The binder, a nanobody, covered a patch of β-strands and adjoining loops on a cupin domain-containing protein from Bacillota, where leucine and tryptophan side chains lay among polar and charged ones. All structures and all shifts in binding described here were computed, and none was checked by experiment.

Target sequence: MILVHEQNIEAQGTDYELKSLLNGDGVQFGIVRIPVGARIPLHDAGTHEQNEYSYIIKGFLMMQSGETEYRVKAGDATLIPAGESHWCYNDGDEEAFVVWSLVRGFA

Starting nanobody: QLQLQESGPGLVKPSETLSLTCTVSGGSISNNIFAWGWIRQPPGKGLEWIGHIYSNGSPYYEPSLENRVTISVDTSKNQFSLKLSSVTAADTAVYYCARLDFFEGSYHRGQGTLVTVSS

Backbone model:
């Protein structure tokens, strides 16, 4: 078993705290803390070849994925399909805390 | 300013091993967020992904190249490397190293180095 204590991992990012905790075998698994008013990415929208599975631990986020806007909150799970354009923004009143994973999808 | 610089021989004989090093400056290779990758562009063709590695030493390779490719990371030197064995003329390309940000869906590429496979 591989065990990672997230407190031992340095956060990265300029406008949000991003940690990748487990990397390998076609999966990247981590966490992110998103301050009130922060947007990911900072400009435009992001895309990647992996499917993105996430679970909202705390807070609220406004999200756009594939031309549709969603408001997500603590207890919600999301799947952003591979290649789908997306962004999120913390329009709430507290820091959002999210578990995320990037998983290589089917062709 | 993040900069990636490829180095290594520009000429490699058929059946030998192509060996390149990428030196990273203006950023740390120990960062768990990024993957550190190699991409190539054969003459007259598009970009081809070769593989990438995380700072923990976990690699992922293009399946068609998997048996010939090794990517390694040296966090103490802030470098990562490519070895491609048993090269042929089909491996002639401009080779780029890159920092891959899968979370935001972007990458930062070096200037590239031409490697020619010739007798």
């Amino acid at each position: 078993m591989i065990l990672v204590h997230e407190q031992n991992i340095e956060a990265q990012g300029t406008d949000y705290e991003l940690k990748s905790l487990l990397n390998g075998d076609g999966v990247q698994f981590g966490i992110v803390r998103i301050p009130v008013g922060a947007r990911i990415p900072l400009h435009d929208a992001g895309t990647h070849e992996q499917n993105e599975y996430s679970y909202i631990i705390k807070g609220f986020l406004m999200m756009q994925s594939g031309e549709t806007e969603y408001r997500v909150k603590a207890g919600d799970a999301t799947l952003i399909p591979a290649g789908e354009s997306h962004w999120c923004y913390n329009d709430g009143d507290e820091e959002a805390f999210v578990v995320w994973s990037l998983v290589r999808g089917f062709a | 300013q993040l900069q990636l610089q490829e180095s290594g021989p520009g000429l490699v004989k058929p059946s030998e091993t192509l060996s390149l090093t990428c030196t990273v400056s203006g950023g740390s290779i120990s960062n768990n967020i990024f993957a550190w990758g190699w991409i190539r562009q054969p003459p007259g063709k598009g970009l081809e992904w070769i593989g990438h590695i995380y700072s923990n030493g976990s690699p992922y390779y293009e399946p068609s190249l998997e048996n010939r490719v090794t990517i390694s990371v040296d966090t103490s030197k802030n470098q990562f490397s490519l070895k491609l064995s048993s090269v042929t003329a089909a491996d002639t390309a401009v080779y780029y190293c890159a920092r891959l940000d899968f979370f935001e869906g972007s990458y930062h590429r070096g200037q590239g180095t031409l490697v020619t496979v010739s007798s």

Residues were numbered sequentially along each chain, not by an antibody scheme. At the start, CDR1 lay against target Gln12 and Leu18 to Ser20, CDR2 met Asn23, Gln28 and Arg104, and CDR3 reached Tyr16, Leu18, Ile40, Gln50 and Trp100. Each trial changed the best nanobody so far, called the reference, and was compared with it.

## Trial 1: position 103

Changing phenylalanine 103 to tyrosine left predicted binding about the same, and the reference was kept. Either CDR3 ring rested against target Leu18, Ile40 and Trp100. The added hydroxyl apparently offered this nonpolar patch nothing further.

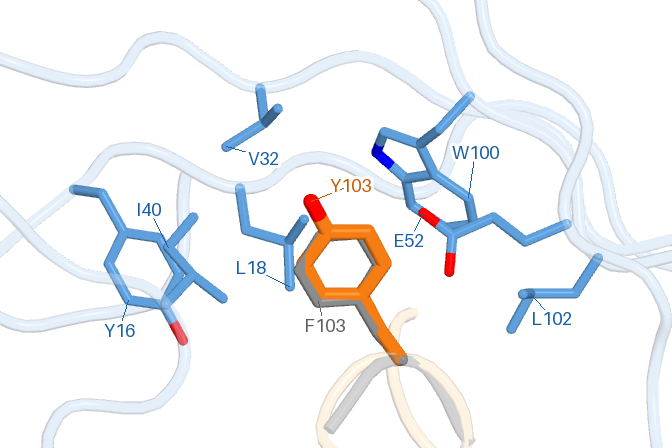
Phenylalanine 103 (old side chain, gray) to tyrosine (new, orange), with target residues including Leu18, Ile40 and Trp100 in blue. Here and below, any dashes link polar atoms that lie close in one sampled model; only those that persist from model to model count as bonds in the text.

## Trial 2: position 33

Isoleucine 33 to valine gave a better predicted binder, which became the reference. Isoleucine had touched target Gln12, Leu18, Lys19 and Ser20; valine kept the first two, along with a backbone hydrogen bond to target Gln28. One carbon smaller but still β-branched, it may have fitted more easily against the strand.

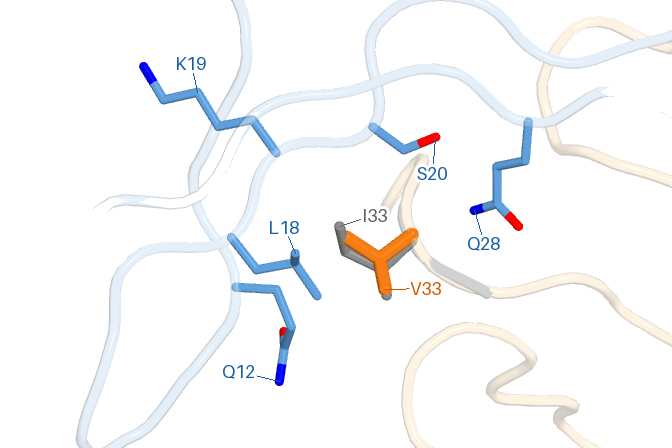
Isoleucine 33 to valine, beside target Gln12, Leu18, Lys19, Ser20 and Gln28.

## Trial 3: positions 56 and 102

Together, asparagine 56 to threonine and phenylalanine 102 to serine were expected to hurt greatly and were dropped. Binder Asn56 had hydrogen-bonded to the backbone of target Asn23, while Phe102 lay against target Gln50. The variant could not be placed reliably on the target, and loss of the amide, the ring or both could have been responsible.

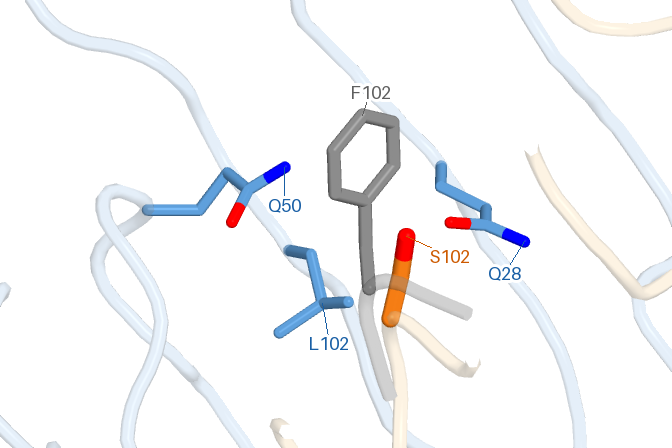
Phenylalanine 102 to serine, with target Gln28, Gln50 and Leu102.

## Trial 4: position 31

Asparagine 31 to isoleucine made little difference to predicted binding, so asparagine stayed. Its hydrogen bond to target Gln12 gave way to simple packing against the same residue, which suggested that this bond was dispensable.

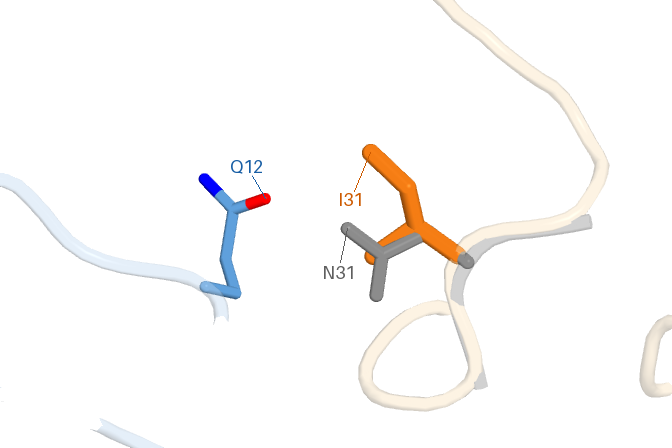
Asparagine 31 to isoleucine, next to target Gln12.

## Trial 5: positions 102 and 103

Phenylalanine 102 to isoleucine with phenylalanine 103 to threonine produced a far poorer predicted binder, and neither change was kept. The first ring had met target Gln50 and the second Leu18, Ile40 and Trp100. No dependable arrangement emerged without them. Two short, branched side chains may have been unable to cover the same surface.

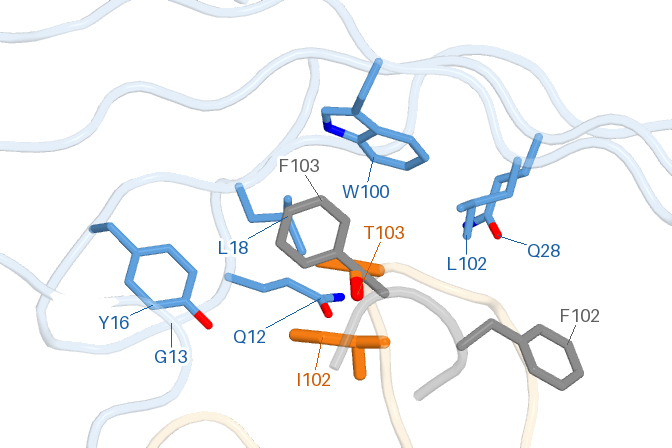
Phenylalanine 102 to isoleucine and phenylalanine 103 to threonine, near target Leu18, Trp100 and Leu102.

## Trial 6: position 54

Tyrosine 54 to threonine was expected to hurt and was set aside. The CDR2 ring had lain across target Asn23 and Gln28, whereas threonine only grazed Gln28. The nanobody shifted and made some new contacts, but its Asn31 and Asn32 lost hydrogen bonds to target Gln12 and Asn23, respectively. The ring therefore seemed to help position CDR1 as well.

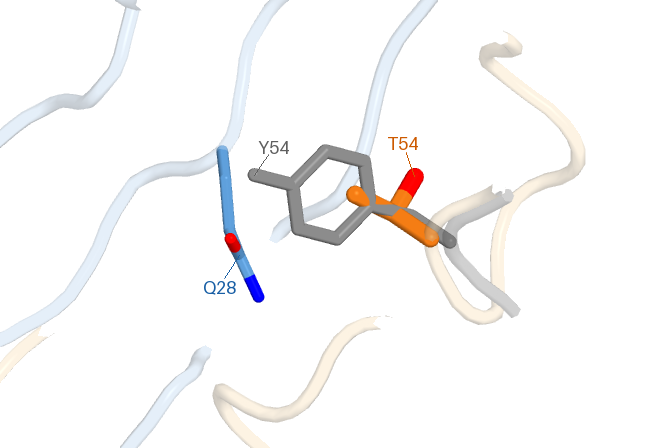
Tyrosine 54 to threonine near target Gln28, with the old binder superimposed on the new pose.

## Trial 7: position 54

Tyrosine 54 to phenylalanine was expected to help and was carried forward. The ring still covered target Asn23 and Gln28, whose flat amide groups can suit an aromatic face. The unchanged contacts did not explain the gain, although removing the hydroxyl may have spared the cost of stripping water from it.

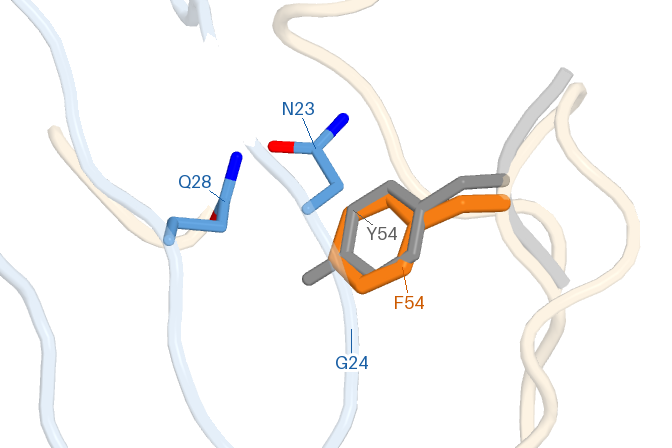
Tyrosine 54 to phenylalanine, with target Asn23, Gly24 and Gln28.

## Trial 8: position 32

Changing asparagine 32 to tyrosine made a much poorer predicted binder, which was discarded. Asparagine had sat against target Ser20 and bonded through its backbone to target Asn23. The variant had no trustworthy binding geometry, perhaps because the large ring could not fit where CDR1 approached the target so closely.

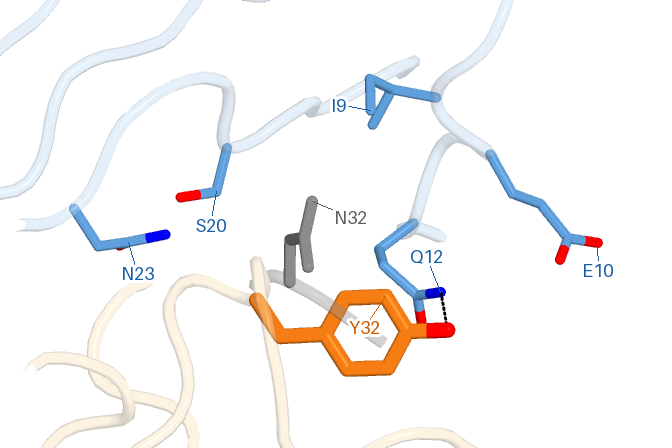
Asparagine 32 to tyrosine, among target Ile9, Glu10, Gln12, Ser20 and Asn23.

## Trial 9: positions 34 and 58

Phenylalanine 34 to methionine, paired with serine 58 to threonine, was expected to hurt severely, and the reference stood. Binder Phe34 had contacted target Gln12, while Ser58 only brushed target Asn23, Gly24 and Asp25. The new complex was too uncertain to interpret, and these modest contacts did not account for so large a loss.

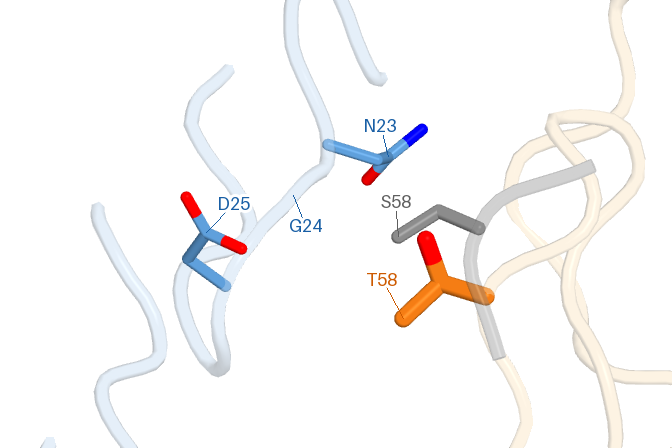
Serine 58 to threonine, beside target Asn23, Gly24 and Asp25.

## Trial 10: position 32

Asparagine 32 to aspartate yielded a poorer predicted binder and was not retained. Packing against target Ser20 and the backbone bond to Asn23 were replaced by backbone bonds to target Ser20 and Gln28. Among other adjustments, binder Phe102 traded target Gln50 for His48. Since aspartate is about the size of asparagine, its charge or its lack of a side-chain hydrogen-bond donor was the likelier cause.

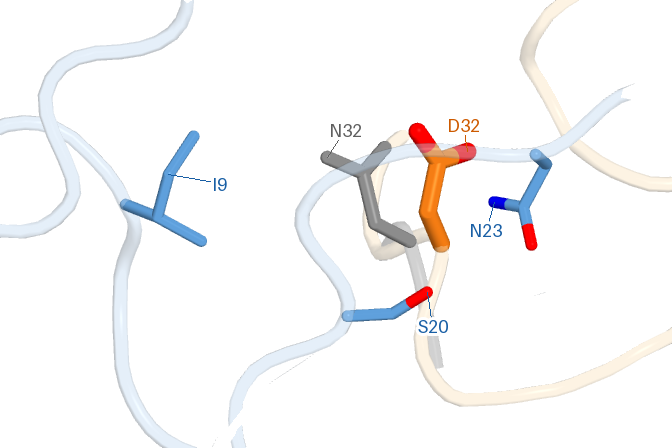
Asparagine 32 to aspartate, with target Ile9, Ser20 and Asn23.

## Trial 11: position 56

Lengthening asparagine 56 to glutamine was expected to hurt, so asparagine remained. The hydrogen bond to the backbone of target Asn23 vanished, and glutamine found no lasting partner. New backbone bonds from binder Asn32 to target Ser20 and Gln28 did not compensate. The extra methylene probably carried the amide out of position.

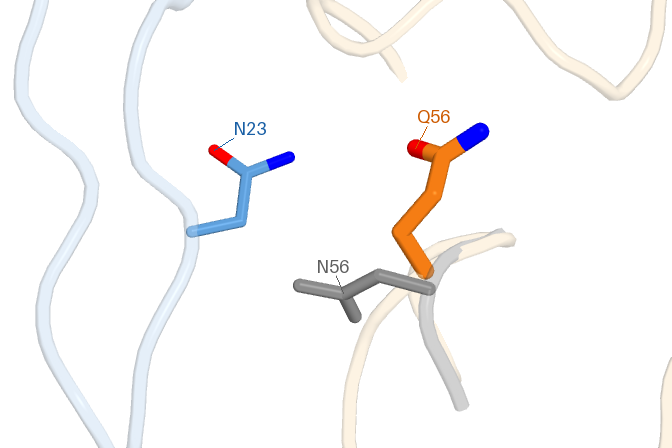
Asparagine 56 to glutamine, next to target Asn23.

## Trial 12: positions 54 and 102

Combining phenylalanine 54 to leucine with phenylalanine 102 to tyrosine gave a far poorer predicted binder, and both changes were dropped. Phe54 had covered target Asn23 and Gln28, and Phe102 target Gln50, but the variant's placement was unreliable. The loss of a flat ring at one site could not be separated from the added hydroxyl at the other.

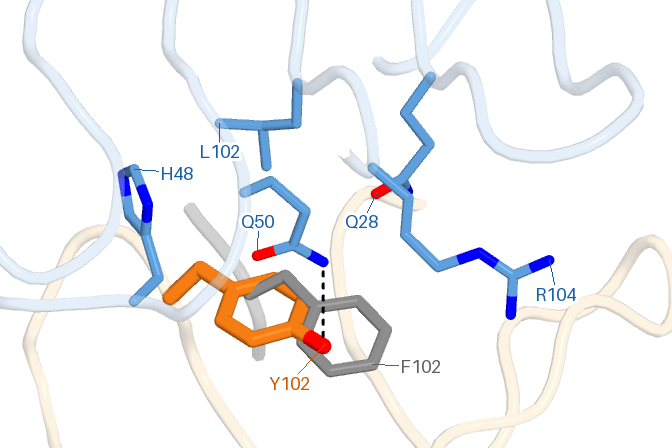
Phenylalanine 102 to tyrosine, among target Gln28, His48, Gln50, Leu102 and Arg104.

## Trial 13: positions 56 and 58

Asparagine 56 to aspartate and serine 58 to threonine were jointly expected to hurt a great deal and were not kept. Aspartate only skimmed target Asn23, and threonine lost serine's faint contacts with target Asn23 to Asp25. A new bond from binder Tyr60 to the backbone of target Gly26 did not offset this. Aspartate cannot donate a side-chain hydrogen bond to a backbone carbonyl, which may explain the loss of the Asn23 bond, though threonine could also have contributed.

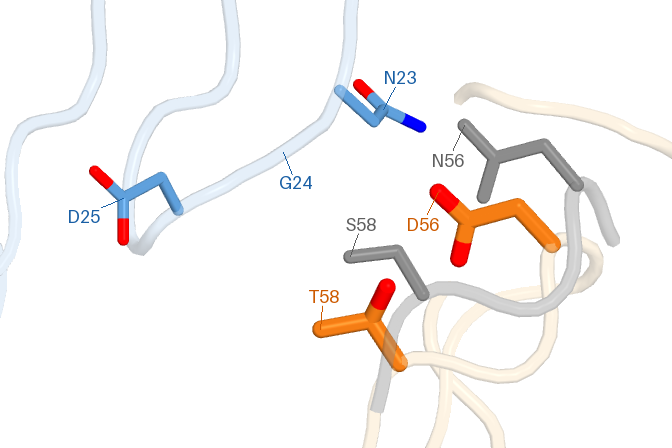
Asparagine 56 to aspartate and serine 58 to threonine, with target Asn23, Gly24 and Asp25.

## Trial 14: positions 56 and 60

With asparagine 56 to glutamine and tyrosine 60 to glutamine, the nanobody was a poorer predicted binder, leaving the reference in place. Position 56 again lost its bond to target Asn23. Binder Tyr60 had leaned on target Arg104, which its replacement scarcely reached. Because Gln56 was unfavorable alone, the effect of Gln60 remained unclear.

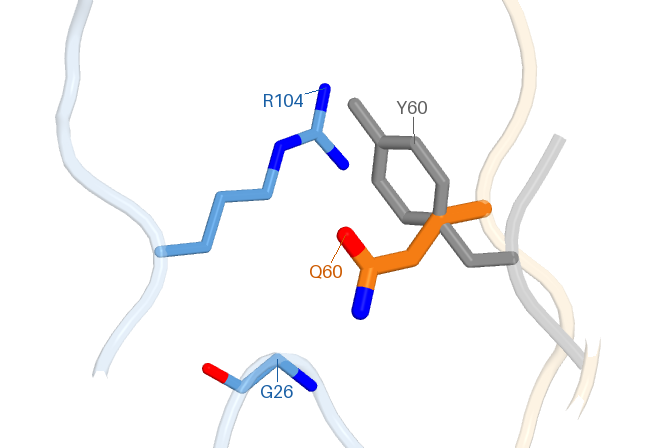
Tyrosine 60 to glutamine, near target Gly26 and Arg104.

## Trial 15: position 33

Returning valine 33 to isoleucine was expected to hurt, and valine was kept. The larger side chain added target Lys19 and Ser20 to its contacts, but neighboring binder Asn32 lost its packing against Ser20. The two binder residues may have competed for limited room.

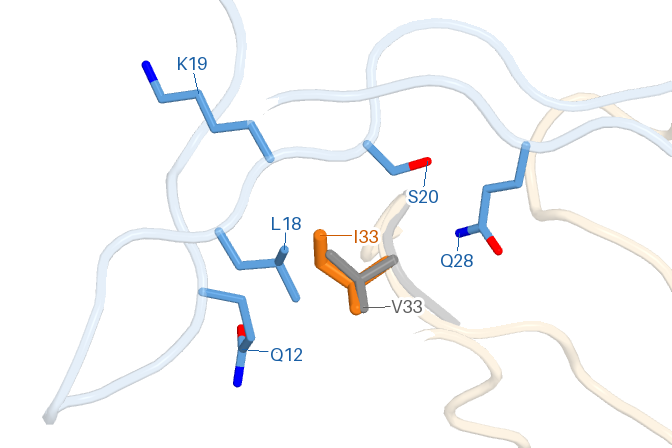
Valine 33 to isoleucine, with target Gln12, Leu18, Lys19, Ser20 and Gln28.

## Trial 16: position 33

Valine 33 to leucine resulted in a poorer predicted binder and was not adopted. Leucine preserved valine's contacts and also reached target Ser20, while binder Phe34 lost its packing against target Gln12 and binder Asn31 gained it. As with isoleucine, the additional carbon appeared to disturb neighbors in CDR1.

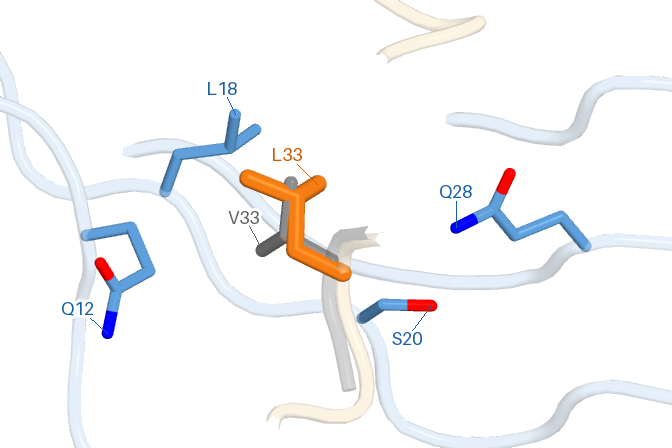
Valine 33 to leucine, beside target Gln12, Leu18, Ser20 and Gln28.

## Trial 17: position 60

Changing tyrosine 60 to aspartate made a better predicted binder, which became the reference. Like tyrosine, aspartate lay against target Arg104, but it also formed a salt bridge with that residue. Pairing a carboxylate with the positive guanidinium group was the probable source of the gain.

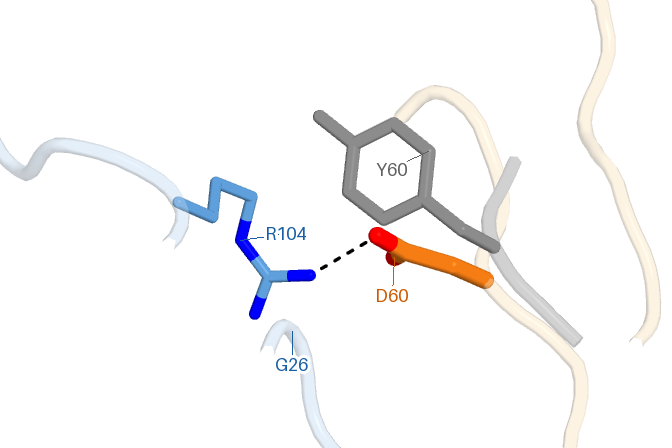
Tyrosine 60 to aspartate, near target Gly26 and Arg104.

## Trial 18: positions 101 and 103

Aspartate 101 to asparagine together with phenylalanine 103 to methionine was expected to help, and both were kept. Binder Asp101 had lacked a steady target contact, and asparagine only lightly touched target Gln12 and Leu18. Methionine retained target Leu18 and Trp100 while exchanging Ile40 for Glu52 and Leu102. Binder Phe102 gained target His48 and Leu102, and binder Asn31 gave up its bond to target Gln12 for contact with Glu10. A flexible nonpolar chain may have let CDR3 settle better, or removing a charge may have eased its approach; neither change was tested alone.

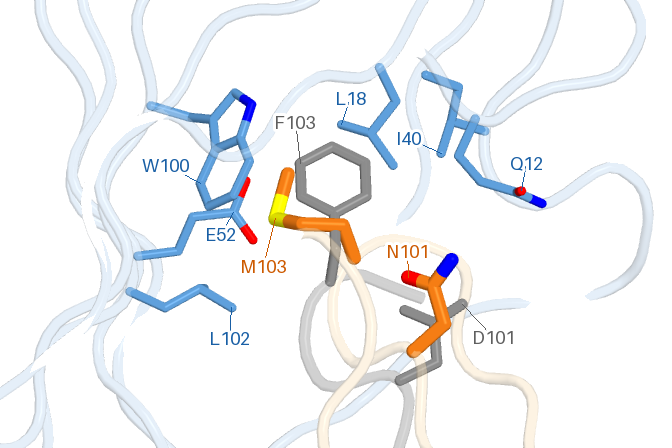
Aspartate 101 to asparagine and phenylalanine 103 to methionine, with target Leu18, Glu52, Trp100 and Leu102.

## The resulting design and its interface

The variant from trial 18 ranked highest overall and was a far better predicted binder than the start, with a confidently modelled interface. It differed from the start in carrying Val33, Phe54, Asp60, Asn101 and Met103.

Final nanobody: QLQLQESGPGLVKPSETLSLTCTVSGGSISNNVFAWGWIRQPPGKGLEWIGHIFSNGSPDYEPSLENRVTISVDTSKNQFSLKLSSVTAADTAVYYCARLNFMEGSYHRGQGTLVTVSS

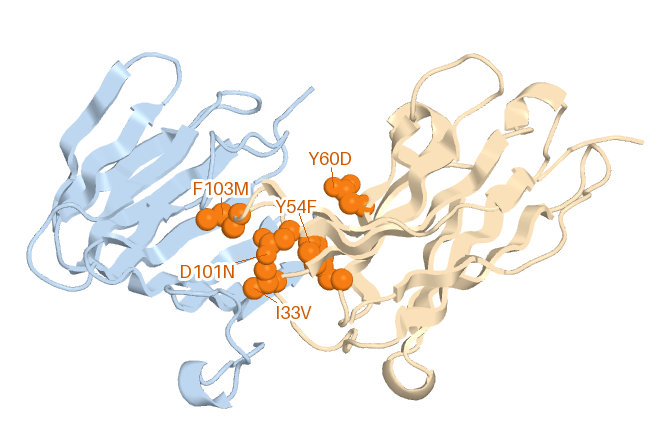
The whole final complex, with the target pale blue, the binder pale orange and the side chains that differ from the start as orange spheres.

In CDR1, the predictions favored compact side chains: a neutral asparagine at 32 against target Ser20, and valine at 33 against target Gln12 and Leu18. Position 31 tolerated isoleucine. In CDR2, they favored a plain aromatic ring at 54 over target Asn23 and Gln28, asparagine at 56 to bond with the Asn23 backbone, and an acidic residue at 60 facing target Arg104. In CDR3, they favored sizeable hydrophobic side chains, with phenylalanine at 102 against target His48, Gln50 and Leu102, and methionine at 103, accompanied by asparagine at 101, against target Leu18 and Trp100.

The predictions argued against bulk or negative charge at binder position 32, a larger aliphatic chain at 33, a small polar residue at 54 and a longer amide at 56. Every variant that replaced binder Phe34, Ser58 or Phe102 was a much poorer predicted binder, which favored leaving them alone, although each was changed only as part of a pair.